A protein surface that mixes acidic and basic side chains poses an awkward problem: a binder must accommodate both kinds of charge while displacing the water that solvates them. The site considered here, on a putative selenoprotein from Halosimplex, was such a surface, formed from helices, strands and loops. The binder was an antibody Fv.

Target sequence: MTTVTLTYCVPCGFRERALDTQQAILTSLEGQIDRFELVMGDHGVFRVEVGDEIVYDKERDTFDIDAIVRTVRGEL

Starting heavy and light chains: VH: EVKLVESGGGLGQPGGSLRLSCATSGFTFSDFDMNWARQPPGKALEWLGFILAKSLKETTEYSASVKGRFTISRDNSQGILYLQMNTLRAEDSATYYCARQDRVKIDYWGQGTSVTVSS VL: DVLMTQTPLSLPVSLGDQASISCRFSQSLLSSNLIRRFEWYLQKSGQSPKLLIYKASKRASGVPDRFSGSGSGTDFTLKISRVEAEDLGVYYCFQDDYKSATFGGGTKLEIK

Here is the predicted structure of the unmutated complex.
């Protein structure tokens, strides 16, 4: 069972970025994903995980949707 | 059984062109990213570029050393990877390898094909 | 651009010795994503490269447990606990960031 989780900061106004990121991931990879979770968070969080593996973290990574999609595929 | 076989190497002229092929078998070619690398005689390996799987639109990226001169393409129906080498230089003389990338790891390499560009 | 330095270039050993090979980056460009794409390869004389370690520390299928990889940030190490004759050859580190990739300069593991 492959779960992708996108956690984003609600008060930061990241909803549109989160939905754009989700759409990019699903457009390419939905056939390989069993479950996609959007998780509402705070304190500036914006993070993508495959299972327990963090594949994008705003604090450490440059935001690049194409790179995020390729990294998610790498962990499926 | 995964198999990669490069061909098309040989003698080239400066400013000329060569096209290398990598015939694959034993896996669903279109699902994998593919890489080209080279190794001049007695020198270190050098990554040249990749072409992504069909699901990621077969996007290519190149090392600075070959960008604008070399083009990677793939024929997913025949399972063949290509390297078009234009504007050849003496420093392009090397053994050229194709390699399969299974998501995060480059796990299978071909035997290589030799290219010599006369100086 | 980030400079990747592999050391040593030549590593003479006796069979049974422990060997240690290092790759260092000039600055920490290795995020959690980039560490996932750090690998070690062995190229024996006359052969194509063969994957030993991926994701910095995971052994590829069929690789003996005397090989171990470690590191994060700017420093990565490959260790061989007891060198055997079949381990001789040139070792390469490899890193890619989904836009480009680089091999290290190689380390020749050879008999003293």

Binder residues are marked heavy or light and numbered sequentially along each chain, rather than by an antibody convention. All structures were modeled, and every binding outcome was a prediction drawn from a modeled interface, not a measurement. Each step altered the template, meaning the best design up to that point.

## Step 1: Light Y98G

The light Y98G variant was predicted to bind less strongly than the template. The tyrosine, in CDR-L3, had rested against the helical target residues R70 and T71. Glycine has no side chain to cover that surface, a likely reason for the loss, although the variant could not be positioned reliably.

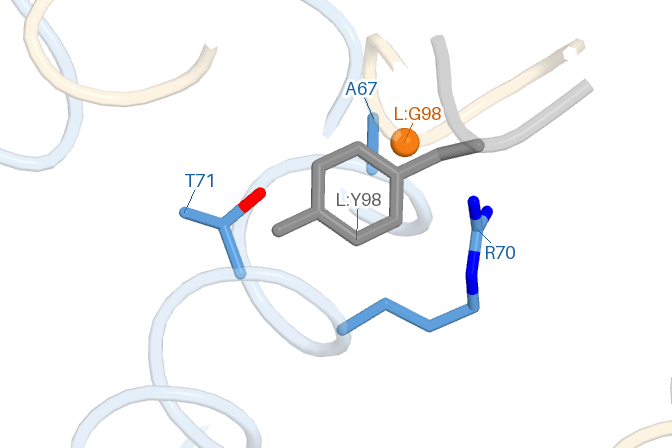
Light Y98G beside target A67, R70 and T71, with the old side chain gray, the new one orange and target residues blue. Here and below, any dashes link polar atoms that lie close in one sampled model; only those that persist from model to model count as bonds in the text.

## Step 2: Light Y98K

The predicted outcome for light Y98K, relative to the template, was a loss. No dependable model of the complex emerged. Lysine restored length but would bring positive charge near target R70, so both results suggested a preference for uncharged bulk here.

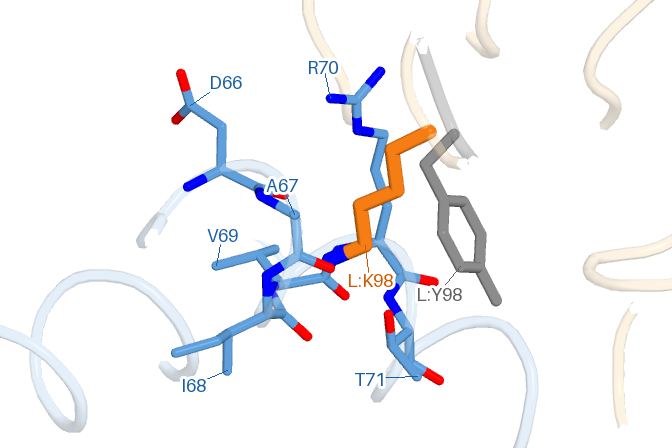
Light Y98K, overlaid on the earlier design's pose, with target residues D66 through T71.

## Step 3: Light N33T and R36S

Introduced together into CDR-L1, light N33T and R36S left the predicted affinity roughly conserved. Threonine replaced a hydrogen bond to the target V55 backbone with packing on V55, and still touched target T71. Serine gave up the arginine's salt bridges to target E53 and E75 and its hydrogen bond to the I54 backbone, merely grazing E75. The contacts did not explain why this cost so little. The template was unchanged.

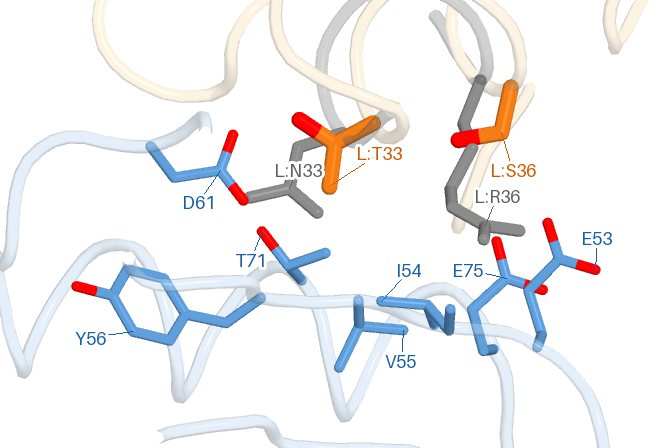
Light N33T and R36S with target E53, I54, V55, T71 and E75.

## Step 4: Light L30F

With light L30F, the complex was expected to form more readily. The CDR-L1 leucine had made no lasting target contact, and phenylalanine only brushed target loop residues R60 and D61. Such slight contact hardly accounted for the gain; the ring may instead have influenced the shape of its own loop. This variant became the template.

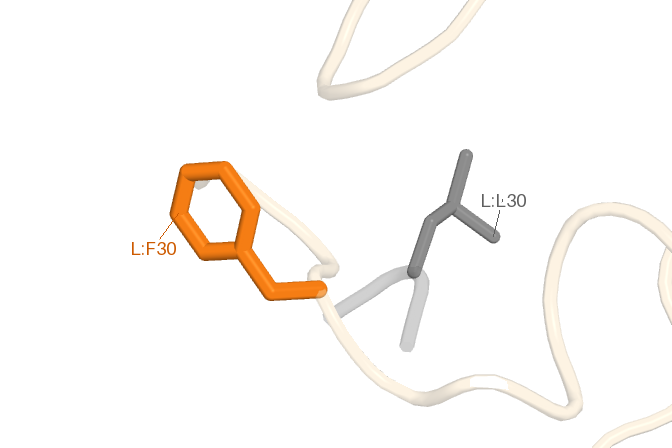
Light L30F, with no target residue close enough to be drawn.

## Step 5: Heavy D33I and light N33S

When the binder carried heavy D33I and light N33S, its predicted affinity fell sharply, and its placement became uncertain. Heavy D33, in CDR-H1, had formed a salt bridge with target R73, which isoleucine cannot do. Light N33 now only skimmed target V55, D61 and T71. The lost charge was the likelier cause, but the two effects could not be separated.

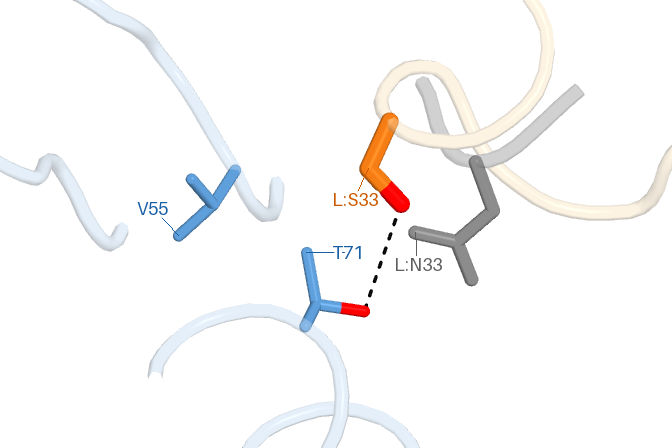
Light N33S with target V55 and T71.

## Step 6: Light S100T

The modeled grip of the light S100T variant was about as tight as before. Neither serine nor threonine at this CDR-L3 position made steady contact with the target. A hydrogen bond appeared elsewhere, between heavy Q101 and target R70, without evident benefit, and the template stood.

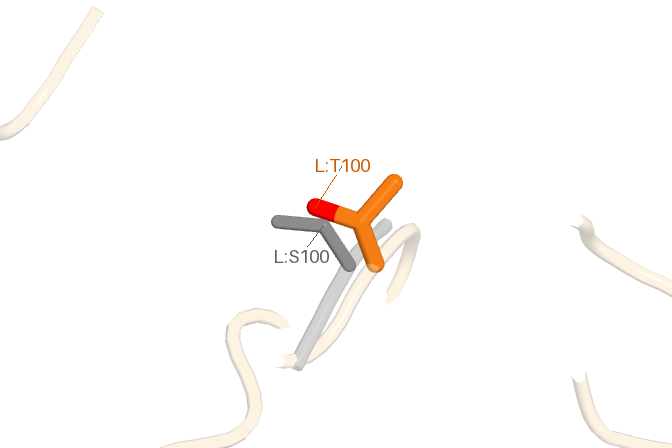
Light S100T, with no target residue near enough to be shown.

## Step 7: Light N33M

The light N33M variant was predicted to bind about as strongly as the template. Where asparagine had made only glancing contact, the flexible methionine lay against target Y56, D61, A67, I68 and T71. Elsewhere, light Y98 lost contact with target T71, and heavy R103 exchanged a hydrogen bond to the target L76 backbone for packing on R73. These changes may have canceled, and methionine was not retained.

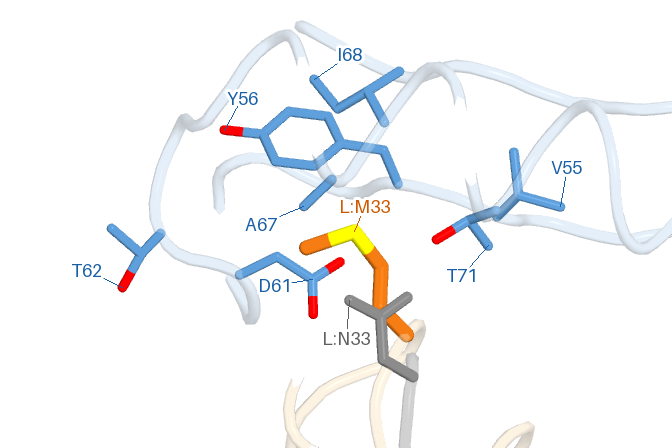
Light N33M with target Y56, D61, A67, I68 and T71.

## Step 8: Heavy L52E and light N33Y

The computed outcome for heavy L52E with light N33Y was a large loss, with no trustworthy bound arrangement. Heavy L52, in CDR-H2, had lain against target R70. Glutamate offered a complementary charge but less nonpolar surface, while a rigid tyrosine might have crowded the space that light N33 loosely occupied. Either could have been responsible.

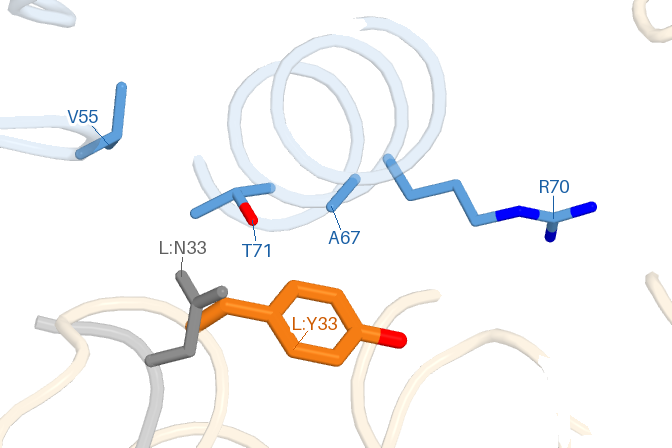
Light N33Y with target V55, A67, R70 and T71.

## Step 9: Heavy D33E and L52R

Introduced together, heavy D33E and L52R severely compromised the predicted affinity and left the docking unresolved. Glutamate kept the charge that had paired with target R73 but lengthened its reach. Arginine put a positive charge where leucine had met target R70. Repulsion was plausible, as was a misaligned salt bridge.

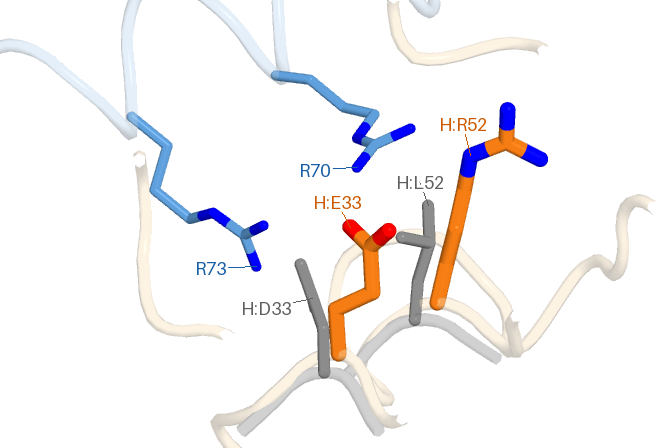
Heavy D33E and L52R, overlaid on the earlier design's pose, with target R70 and R73.

## Step 10: Heavy L52F

After heavy L52F, the complex was expected to form about as readily. Phenylalanine covered target R70 as leucine had, consistent with a preference for nonpolar side chains here. R70 gained a hydrogen bond from heavy T59 and a salt bridge with heavy E61, but lost its contacts with heavy F50 and light D96. The bridge from light K55 to target E75 also disappeared. The template kept leucine.

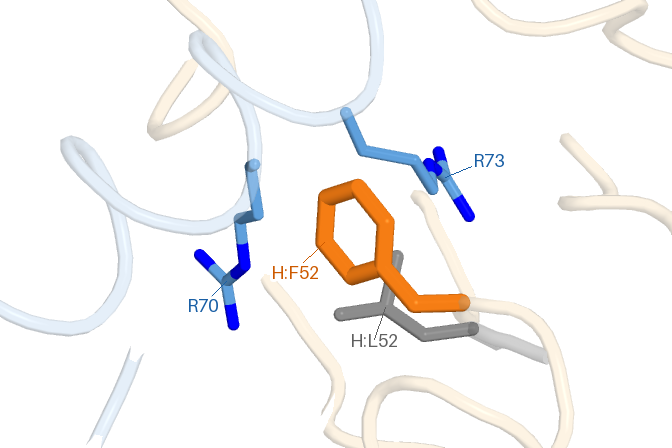
Heavy L52F with target R70 and R73.

## Step 11: Light R36N and K55H

When the binder carried light R36N and K55H, its computed affinity dropped steeply, and no convincing complex was found. Light R36 had bridged to target E53 and E75, and light K55, in CDR-L2, to E75. Asparagine is neutral, and histidine largely so. Each residue's bridging had been lost separately without penalty in steps 3 and 10, suggesting that this acidic patch needed at least one positive partner.

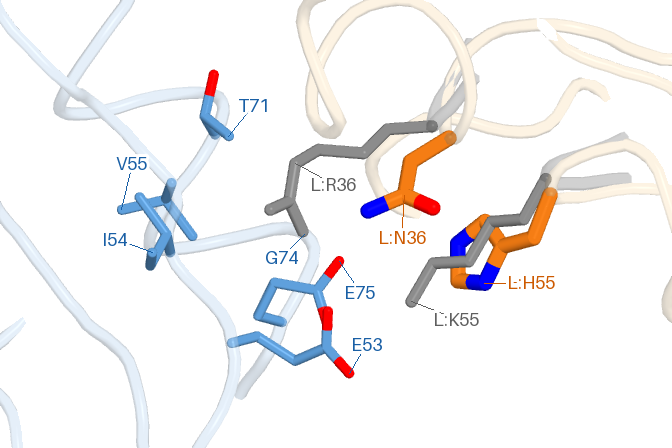
Light R36N and K55H, overlaid on the earlier design's pose, with target E53, I54, V55 and E75.

## Step 12: Light K99L

The predicted grip of the light K99L variant was far looser than before. The CDR-L3 lysine had formed a salt bridge with target D64, which leucine could not replace. Although the new geometry was uncertain, this single substitution implied that the charge pair mattered.

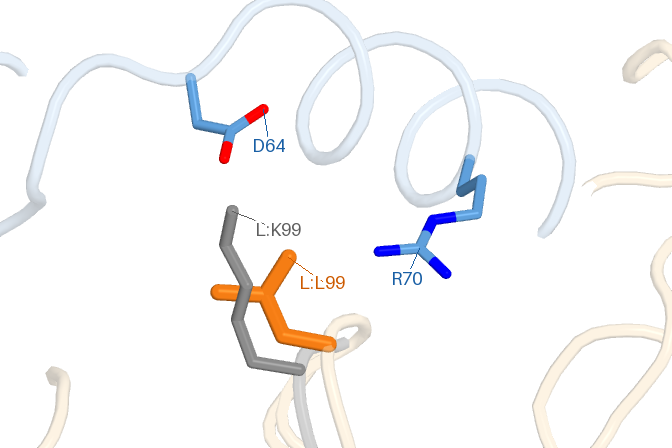
Light K99L with target D64 and R70.

## Step 13: Heavy D33S

The heavy D33S variant was predicted to bind far less strongly than the template and could not be placed with assurance. Serine is polar but cannot balance the charge of target R73. This isolated substitution, together with steps 5 and 9, pointed to a need for a carboxylate, possibly at aspartate's particular length.

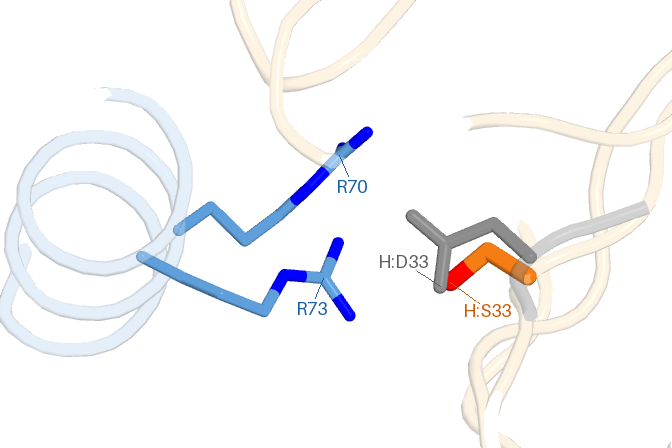
Heavy D33S, overlaid on the earlier design's pose, with target R70 and R73.

## Step 14: Heavy S55E

The predicted outcome for heavy S55E was a gain. The CDR-H2 serine had scarcely reached target S28. Glutamate lay along target R73 and formed a salt bridge with it, while hydrogen bonding to target Q32 and, through its backbone, to S28. Heavy R103 left the target L76 backbone and settled against R73, where the added acid may have eased the repulsion between the arginines. This variant became the template.

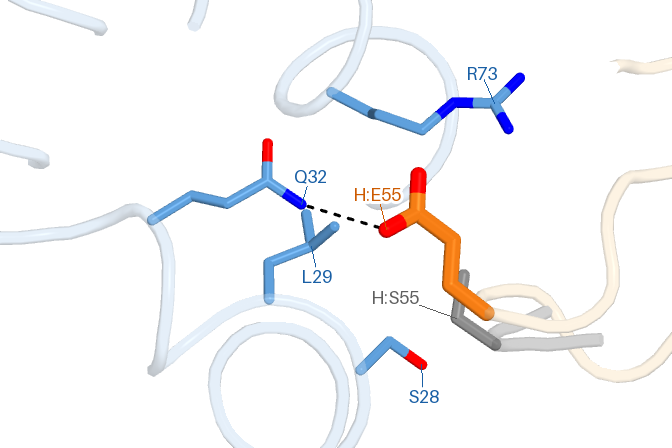
Heavy S55E with target S28, L29, Q32 and R73.

## Step 15: Light S31T

Introduced into CDR-L1, light S31T gave an essentially conserved predicted affinity. Threonine kept the backbone hydrogen bond to target D61 and replaced packing on target R60 with a hydrogen bond to its backbone. Either small hydroxyl side chain apparently suited this loop, and serine stayed.

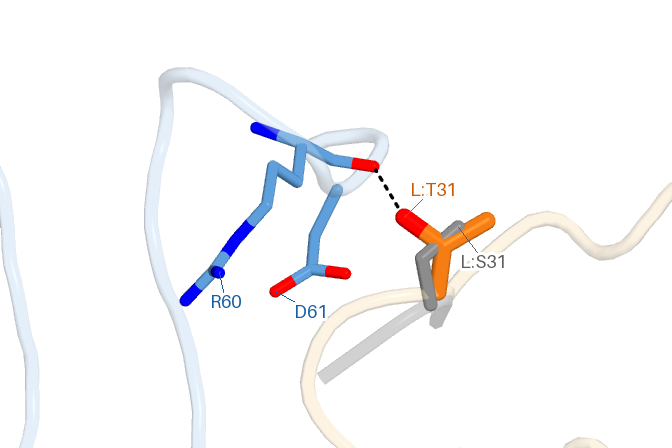
Light S31T with target R60 and D61.

## Step 16: Heavy A53Q and R103S

With heavy A53Q and R103S, the complex was expected to form much less readily, and its structure was in doubt. Heavy R103, in CDR-H3, had packed against target R73 and hydrogen bonded to its backbone and to Q32, distances that serine could hardly span. Glutamine also added bulk where heavy A53 had just touched R73. Neither effect was isolated.

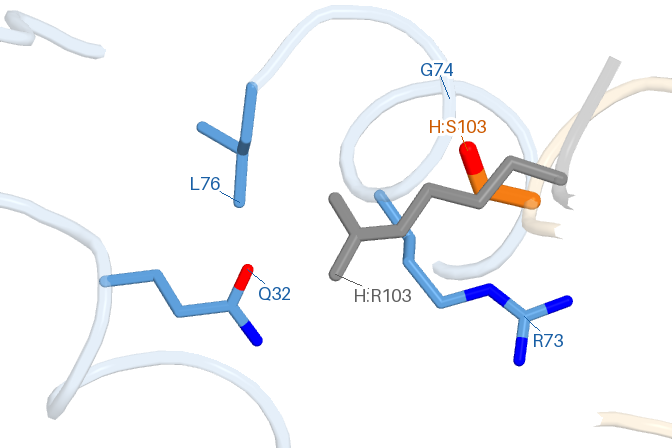
Heavy R103S with target Q32, R73, G74 and L76.

## Step 17: Heavy A53W and light R37Q

When the binder carried heavy A53W and light R37Q, its predicted affinity fell greatly, with no credible binding geometry. Glutamine removed a positive charge near target R70, which might have seemed helpful, while tryptophan greatly enlarged the CDR-H2 alanine beside target R73. Crowding there would fit both this step and the previous one, although light R37 may have had a structural role.

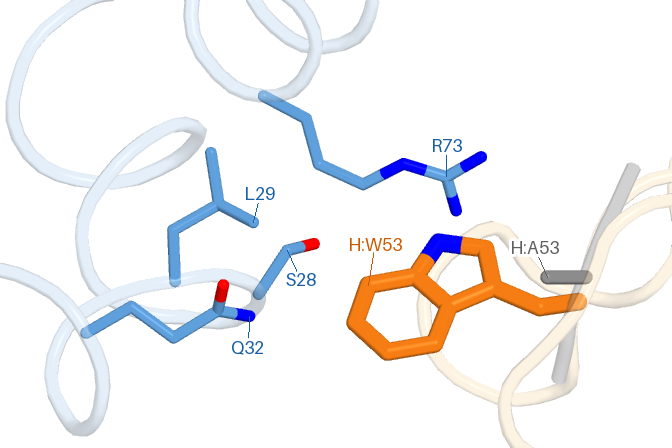
Heavy A53W with target S28, L29, Q32 and R73.

## Step 18: Light L29S and Y98L

The modeled grip of the variant with light L29S and Y98L was far tighter than before. Serine preserved the main-chain hydrogen bond to target T62. Leucine, like tyrosine, covered target A67, R70 and T71 and hydrogen bonded to R70 through its backbone. The new contacts lay elsewhere: light F30 met target D64, and light N33 packed against and hydrogen bonded to target T71. The smaller side chains may have let CDR-L1 settle closer, but neither could be credited alone. Both were kept.

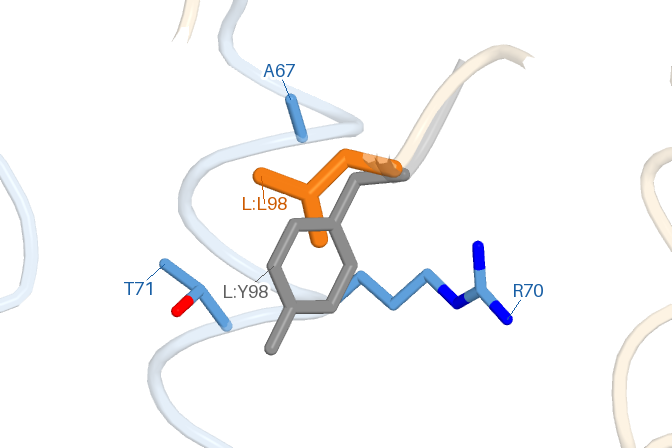
Light Y98L with target A67, R70 and T71.

## What the target favored

The best design combined heavy S55E with light L29S, L30F and Y98L. It had a confidently modeled interface and was predicted to bind far better than the starting antibody.

Final heavy and light chains: VH: EVKLVESGGGLGQPGGSLRLSCATSGFTFSDFDMNWARQPPGKALEWLGFILAKELKETTEYSASVKGRFTISRDNSQGILYLQMNTLRAEDSATYYCARQDRVKIDYWGQGTSVTVSS VL: DVLMTQTPLSLPVSLGDQASISCRFSQSSFSSNLIRRFEWYLQKSGQSPKLLIYKASKRASGVPDRFSGSGSGTDFTLKISRVEAEDLGVYYCFQDDLKSATFGGGTKLEIK

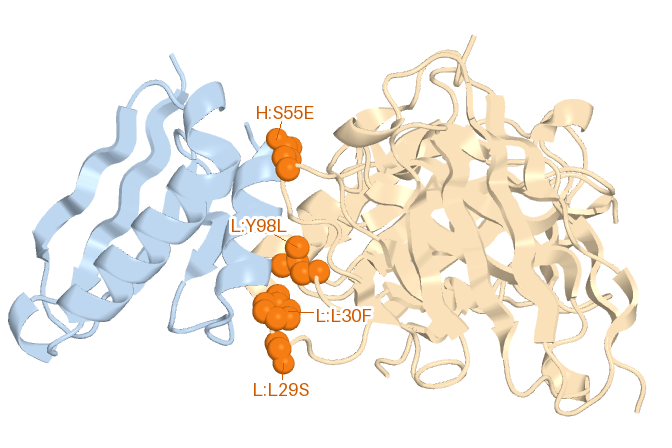
The final complex, with the target pale blue, the binder pale orange and side chains that differ from the start as orange spheres.

The predictions favored matching each charged patch locally. Target R70 and R73 were best met by aspartate at heavy 33 and glutamate at heavy 55, with light D96 also pairing with R70. Target D64 called for lysine at light 99, and the E53 and E75 patch apparently for positive charge from light R36 or K55.

Around these charge pairs, the models favored leucine or phenylalanine at heavy 52 and uncharged bulk at light 98, both covering target R70. Leucine at light 98 did best, in combination with serine at light 29. Phenylalanine was preferred at light 30, whereas light 31, 33 and 100 tolerated some variation without benefit.

The clearest changes to avoid were neutralizing heavy D33 or light K99 and placing glycine or lysine at light 98. Paired substitutions argued more tentatively against charge at heavy 52, bulk at heavy 53, shortening heavy R103, and removing both positive partners of target E75.